# Editing a minibinder against a PqqD family protein

The binder covered a surface formed by the β-strands and neighbouring helices of its target, a PqqD family protein from unclassified Acidobacteriota. Two helices of the 79-residue minibinder lay across the target's sheet, its second strand paired with the sheet's edge, and the loop before that strand reached the target's helices. All structures and effects on binding described here were computed, not measured.

Target sequence: MKVSTLYCRCESIETAPLQDETILFDPERKKFCVLNRTASFIWNQLAIPTTVESLAAKVCESFSGVCMESALSDADHTIQEMLTLNFVGSQPD

Starting binder sequence: MEEEELSEEELRRRLLEAALELLDRVEAQAEEQGAASILRAVRPYRDMLRRGRLKVRGVKASLSPDGYFYYVVFEFEEV

This is the structural model for those sequences.
């Protein structure tokens, strides 16, 4: 049985919604990030451990005209970058 | 011949200006919305940048392959 990787935003990242954007602040690494509306949606879903597949499905449900293949590709890309930035952690590897 | 190669100092100055503009916008929006927690985070960084105790190490803009997700990250470094 294959278990999909779960991703979750790191507790050290402070989050503040401002209008349709989201402000992320990492005081430990001194990073400041502004997420657009769609990236904010992904970030909000990462408040609980979530698979890339679940994220992609939620994107398709919430935004018109998005196919599952594109949603998977874009969500995976975004998650991998957020891992590198230390905004998101994985469980289990 | 007006083309100029950006020196490291000029690039750093432009990044500082961009960071301060963004932090000022975020602070103004946070004040309007009463977002005290974000103000507590932003104000010290703005103050340190103005005093020369913090500099912008880099700026990264990220766009996903099909263009659905976009974000900008400013990285800072203590002087």
């Amino acid at each position: 049985m294959k278990v999909s990787t779960l991703y979750c935003r790191c507790e050290s990242i402070e989050t503040a919604p401002l209008q349709d954007e989201t402000i992320l602040f990492d005081p430990e690494r001194k990073k400041f990030c502004v997420l657009n509306r769609t990236a904010s949606f992904i970030w909000n879903q990462l408040a609980i451990p979530t698979t890339v597949e679940s994220l992609a499905a939620k994107v398709c449900e919430s935004f018109s005209g998005v196919c599952m293949e594109s949603a998977l590709s874009d969500a995976d890309h975004t998650i991998q970058e957020m891992l590198t930035l230390n905004f998101v952690g994985s469980q289990p590897d | 011949m007006e083309e100029e190669e950006l020196s490291e100092e000029e690039l750093r100055r432009r990044l500082l200006e961009a960071a301060l503009e963004l932090l000022d916008r975020v602070e103004a929006q946070a004040e309007e919305q009463g977002a005290a927690s974000i103000l507590r985070a932003v104000r010290p960084y703005r103050d340190m940048l103005r005093r020369g105790r913090l500099k912008v190490r880099g700026v990264k803009a990220s766009l996903s392959p099909d263009g659905y997700f976009y974000y900008v990250v400013f990285e800072f470094e203590e002087v």

Each mutant was made from the working design, the best one up to that point, and compared with it. Residues belong to the binder unless marked as the target's.

## The sheet face and the paired strand

The first mutant combined L22W and Q29D in the first helix with F74G in the second strand. L22 had touched target F32 and V34, Q29 had touched target L18, and F74 had paired with the backbone of target F32. The mutant was predicted to bind worse. W22 spread over target A16, I23, F25 and F32, while D29 lost steady contact and R25 lost its salt bridge to target E21. G74 kept the pairing. The bulky tryptophan may have shifted the helix, though no edit was isolated.

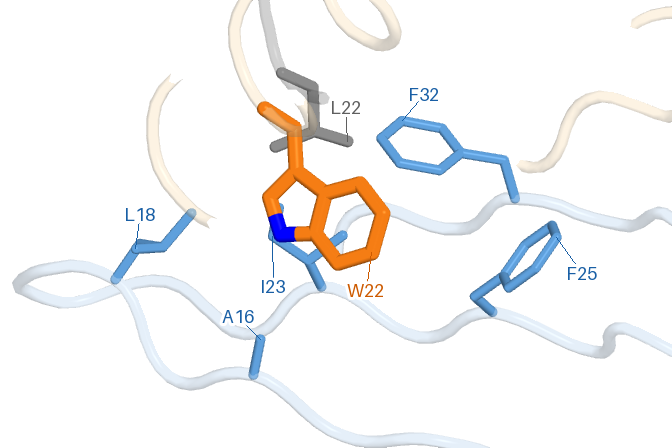
L22W near target A16, I23, F25 and F32, with the old side chain gray, the new one orange and target residues blue. Dashes in these pictures mark polar contacts in a single prediction; the text follows the consensus of the predictions, so the two can differ.

Y71F removed a second-strand hydroxyl that had hydrogen-bonded to target E81, from a ring resting on target C33, L35 and L85. The modelled interface improved, and the edit was carried forward. F71 kept that packing and also lay against target E81 and M82. This largely nonpolar patch probably suited a plain ring better than a hydroxyl, which is costly to bury.

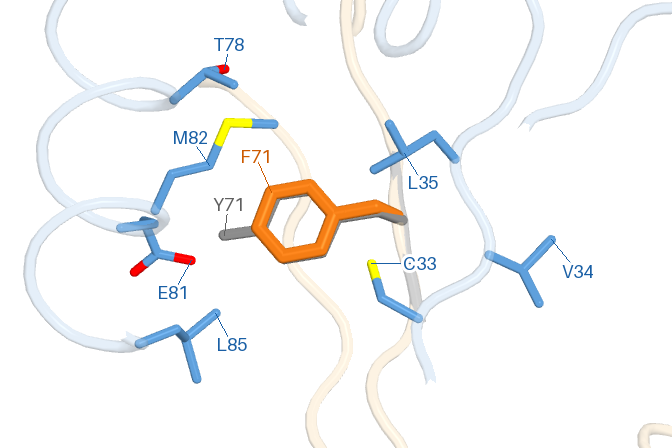
Y71F among target C33, L35, E81, M82 and L85.

Y70G removed the adjacent side chain, which had lain against target N36. Predicted binding worsened. The backbone hydrogen bonds to target N36 survived, but the side-chain contact disappeared and F71 left target M82. Glycine's flexibility may have loosened the start of the strand.

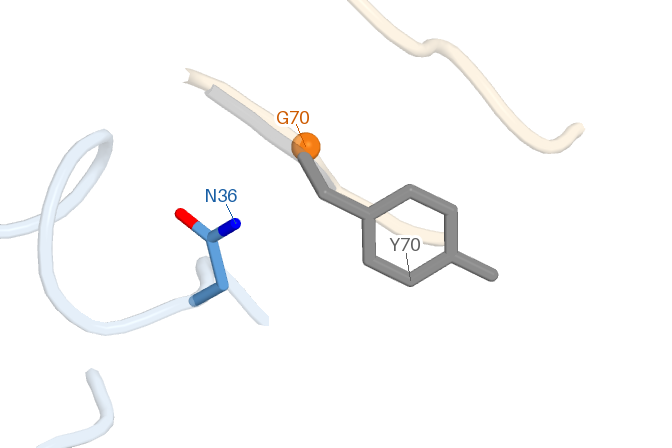
Y70G beside target N36.

K60R, in the first strand, replaced a lysine that had formed a salt bridge with target E81. The modelled interface was about as good as before, and the edit was not kept. Arginine rested on target L85 instead, perhaps offsetting the lost bridge.

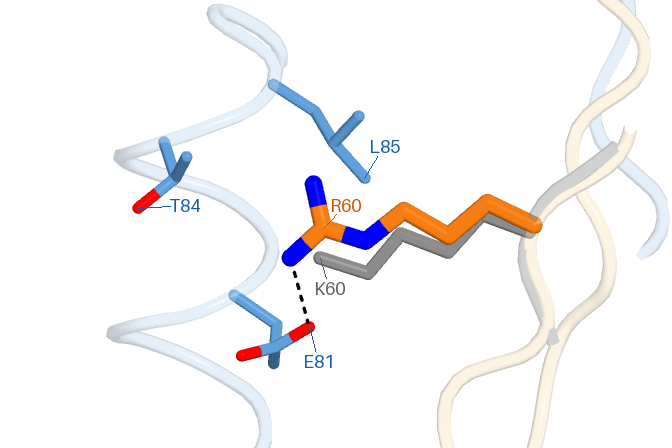
K60R near target E81, T84 and L85.

Q29L made a first-helix contact with target L18 nonpolar. Predicted binding hardly changed, so Q29 stayed. Leucine touched both target L18 and Q19, but extra packing there apparently offered little.

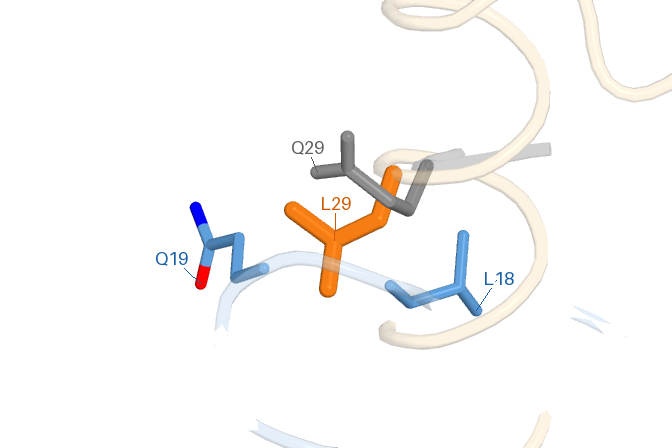
Q29L beside target L18 and Q19.

## The loop and the adjoining strands

Q29E and K60R came with the loop edit F69I. Q29 had touched target L18, K60 had bridged to target E81, and F69 had nestled among target T38, A39, I42, V59, D74, A75 and T78. The modelled interface deteriorated. I69 no longer reached target V59 or A75, E29 stayed on target L18, and R60 sat near the like charge of target K31. That repulsion may have contributed, as may the loss of loop hydrogen bonds to target D74.

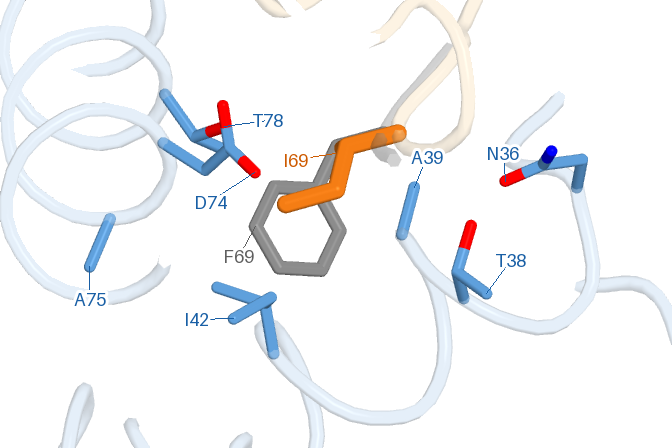
F69I among target T38, A39, I42, D74 and T78.

V73Q altered a second-strand valine that had contacted target K31, C33 and F87. This mutant was predicted to bind worse. Glutamine kept those neighbours and added target L85, but its amide probably fitted poorly in such nonpolar surroundings.

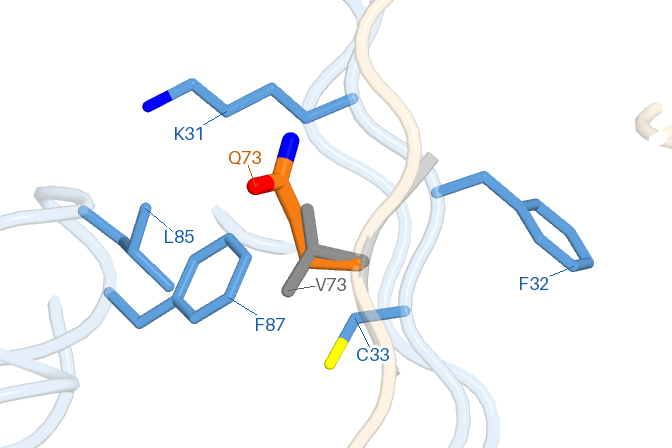
V73Q near target K31, C33, L85 and F87.

Y68L, Y70A and V72T spanned the junction of loop and strand. The tyrosine at 68 had touched target V66, S70 and D74, Y70 had touched target N36, and V72 had paired with target V34. Predicted binding held level, and the working design was retained. All three positions kept their backbone hydrogen bonds, although L68 left target S70 and A70 lost its side-chain contact. The tolerance of alanine suggested that glycine's earlier cost lay in the backbone.

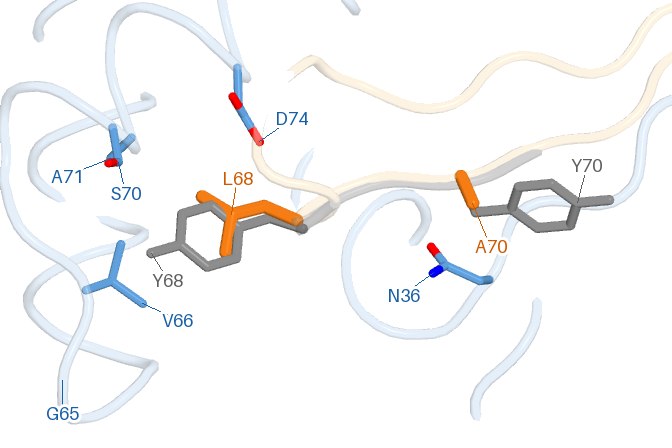
Y68L and Y70A near target N36, V66, S70 and D74.

L22V, Y45E and P65S changed both helices and the loop. L22 had contacted target V34, Y45 had covered target F25, K30 and F32, and P65 had rested on target D74 and H77. The modelled interface deteriorated sharply. V22 touched target F32, E45 and S65 only grazed the target, and loop hydrogen bonds to target D74 were lost. Placing a charge by the aromatic patch and removing a rigid proline were both plausible causes.

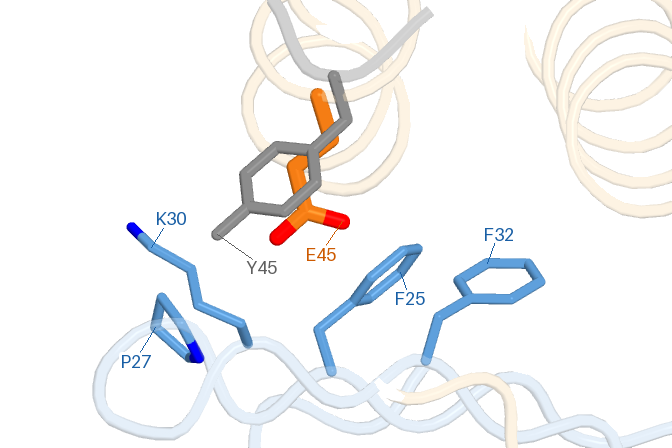
Y45E near target F25, P27, K30 and F32.

Next came L22W, S64L and F71Y. L22 had touched target V34, S64 had hydrogen-bonded to target D74, and F71 had occupied the patch around target M82. The mutant was predicted to bind far worse. W22 added contacts with target I23 and F32, and Y71 traded target M82 for a hydrogen bond to target E81. L64 could not make serine's bond, and P65 lost its packing, so a disturbed loop probably compounded the return to tyrosine.

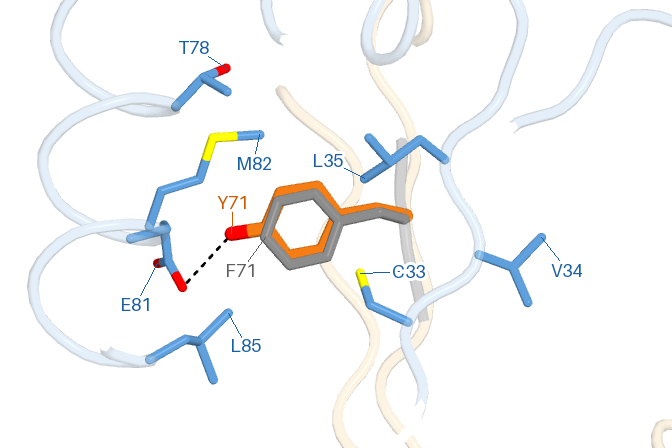
F71Y among target C33, L35, E81, M82 and L85.

Q33T, S62D and E75Q altered polar contacts. Q33 had hydrogen-bonded to the backbone of target P17, S62 had bonded to target E81, and E75 had lain against target K31. Predicted binding was essentially unchanged, and none of the edits was adopted. T33 lost steady contact, D62 bonded to target H77 but approached the like charge of target E81, and Q75 bonded to the backbone of target R29 and K30. Gains and losses may have cancelled.

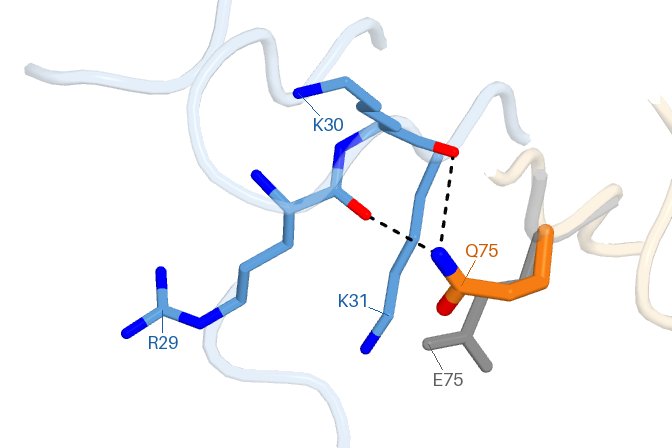
E75Q beside target R29, K30 and K31.

## The helices and strands around the target's sheet

L23R put a charge in place of a first-helix leucine that had touched target F32. Predicted binding was far worse. The binder could not be placed reliably on the target, so its new contacts were unknown. Arginine may have disrupted nonpolar packing at the interface or within the binder.

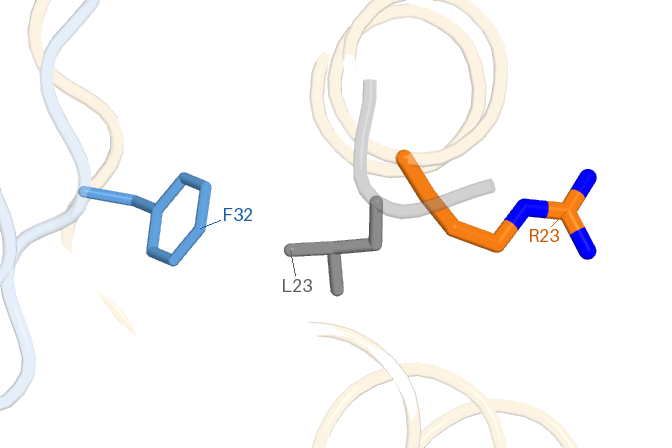
L23R with target F32.

R25N, Y70L and F71Y replaced the arginine bridging to target E21, the tyrosine on target N36 and the ring beside target M82. The modelled interface became much poorer. N25 made no lasting contact, L70 preserved the tyrosine's contacts, and Y71 bonded to target E81 but left target M82 and L85. The lost salt bridge probably added to the cost of tyrosine at 71.

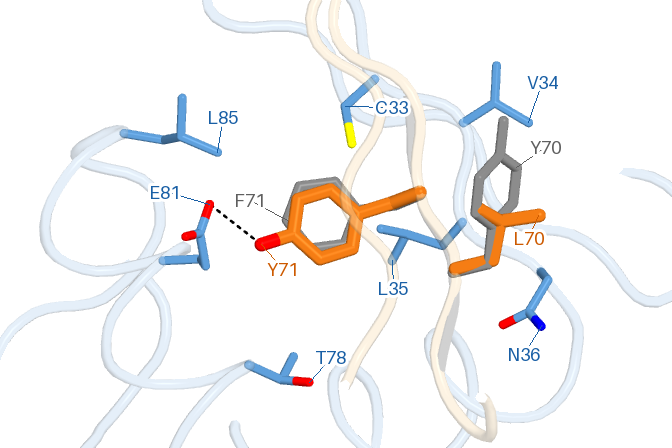
F71Y and Y70L near target C33, L35, N36 and E81.

R25E, Q29V and F76Y changed residues that had met target E21, target L18, and target K30 and F32, respectively. This combination was predicted to bind much worse. V29 and Y76 preserved their predecessors' contacts, whereas E25 lost the salt bridge and only brushed target L18. Charge reversal was the likeliest cause, though it was not tested alone.

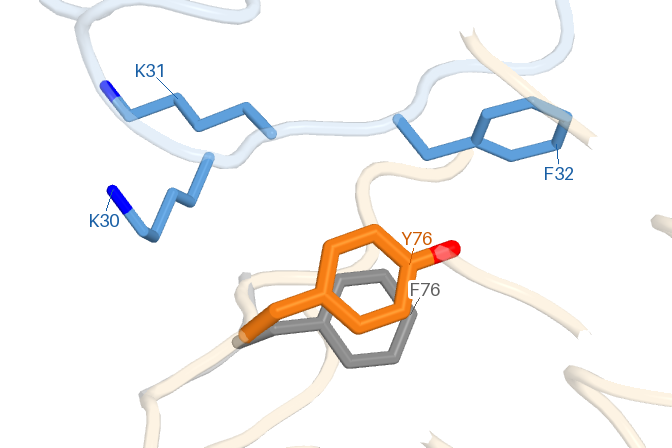
F76Y beside target K30, K31 and F32.

S62D, F71A and E75D all lay in the strands. S62 had bonded to target E81, F71 had filled the patch around target L35 and M82, and E75 had touched target K31. Predicted binding fell steeply. D75 formed a salt bridge with target K31, but D62 had no steady partner and A71 reached only target L35. Emptying the nonpolar patch probably outweighed the new bridge.

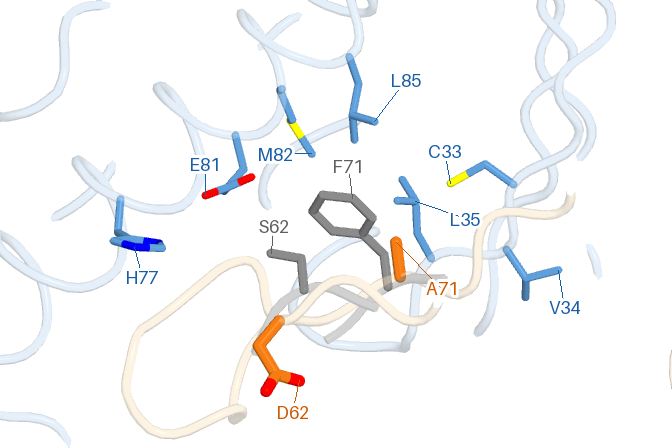
F71A and S62D near target L35, H77, E81, M82 and L85.

S37Y in the second helix accompanied the strand edits L63R and F74L. S37 and L63 had only grazed target E14 and H77, respectively, and F74 had paired with the backbone of target F32. The mutant was predicted to bind better and became the working design. Y37 hydrogen-bonded to target E14 and touched target A16, L74 added side-chain packing against target F32, and R63 remained marginal. Better coverage of the sheet may explain the gain, which could not be assigned to one edit.

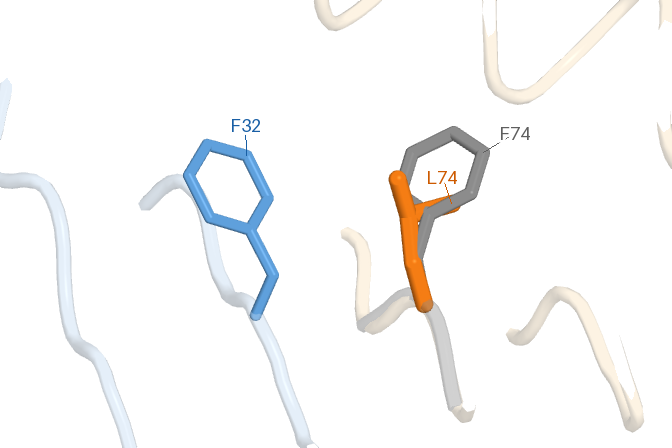
F74L beside target F32.

## Polar contacts at the rim and loop

Y37F, K60M and V72A replaced residues that had hydrogen-bonded to target E14, bridged to target E81 and paired with target V34, respectively. The modelled interface deteriorated. F37 still touched target E14 and A16, M60 rested on target L85, and A72 kept the pairing. The lost polar bonds may have mattered, as may alanine's weaker preference for strands.

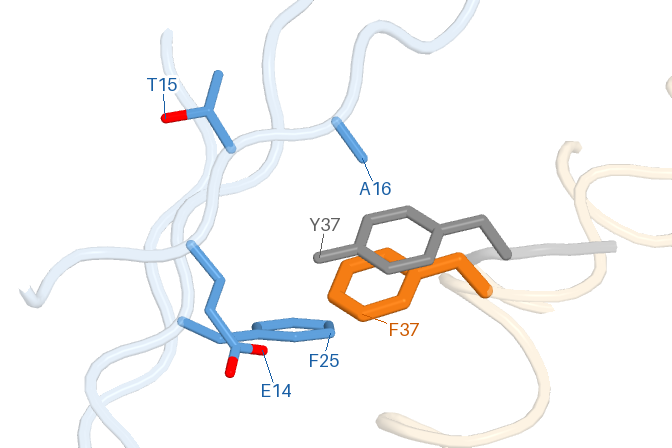
Y37F near target E14, T15, A16 and F25.

D66S and F69V in the loop were combined with E75Q. D66 had bonded to target S70 while lying near the like charge of target D74, F69 had sat between the target's helices, and E75 had by then formed a salt bridge with target K31. Predicted binding improved, and all three edits were kept. S66 hydrogen-bonded to target D74, the smaller V69 still touched target T38, A39, I42 and T78, and Q75 bonded to the backbone of target R29 and K30. Relief of charge repulsion was a plausible reason, though no mutant isolated it.

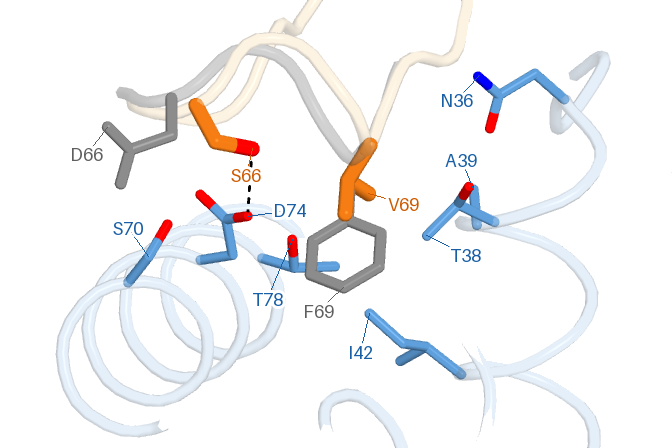
F69V and D66S near target T38, A39, I42, S70, D74 and T78.

R25K shortened the first-helix side chain that bridged to target E21, while keeping its charge. The mutant was predicted to bind worse. Lysine made no steady target contact, suggesting that the bridge depended on arginine's reach and branched tip.

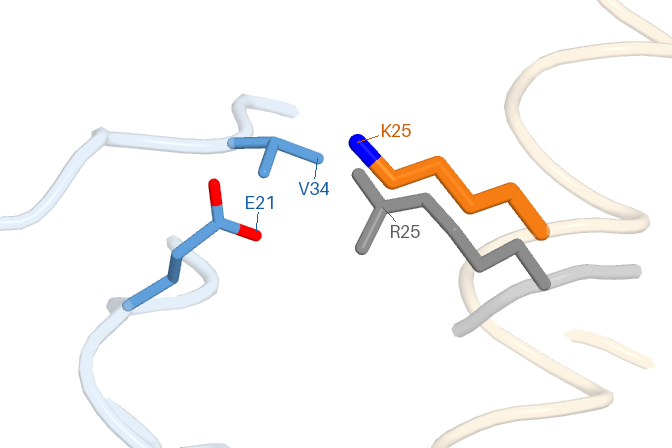
R25K near target E21 and V34.

## The whole interface

The best design carried S37Y, L63R, D66S, F69V, Y71F, F74L and E75Q. It was predicted to bind far better than the starting design, and its interface was modelled with confidence.

Final binder sequence: MEEEELSEEELRRRLLEAALELLDRVEAQAEEQGAAYILRAVRPYRDMLRRGRLKVRGVKASRSPSGYVYFVVLQFEEV

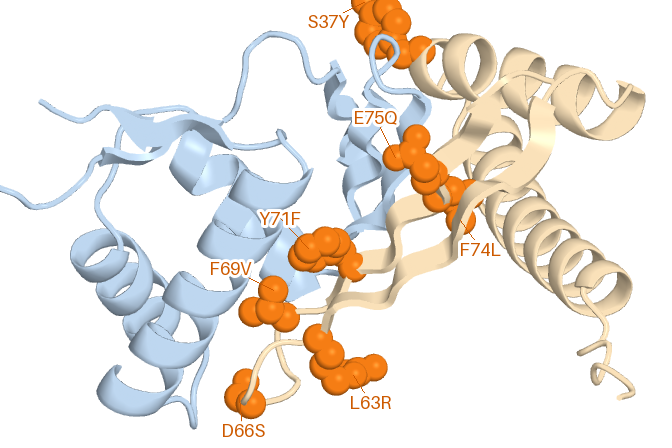
The final complex, with the target pale blue, the binder pale orange and side chains that differ from the start as orange spheres.

The predictions favored a binder strand, positions 70 to 76, paired with the target's backbone from K30 to N36. Along it, they preferred phenylalanine to tyrosine at 71, against target C33, L35, M82 and L85, and valine to glutamine at 73. They also favored nonpolar cover of target F25 and F32, supplied by residues including L23, V26, V42 and L74, and arginine at 25 to reach target E21.

In the loop, the predictions favored small hydrogen-bonding side chains at 64 and 66 beside target D74, proline at 65, and a nonpolar residue at 69, where valine sufficed. These preferences came only from combined edits, as did the support for Y37, which was not among the final model's steady contacts. Single edits argued against glycine at 70, arginine at 23 and lysine at 25. Combined edits also cautioned against acidic residues at 25 or 45, tryptophan at 22 and alanine at 71.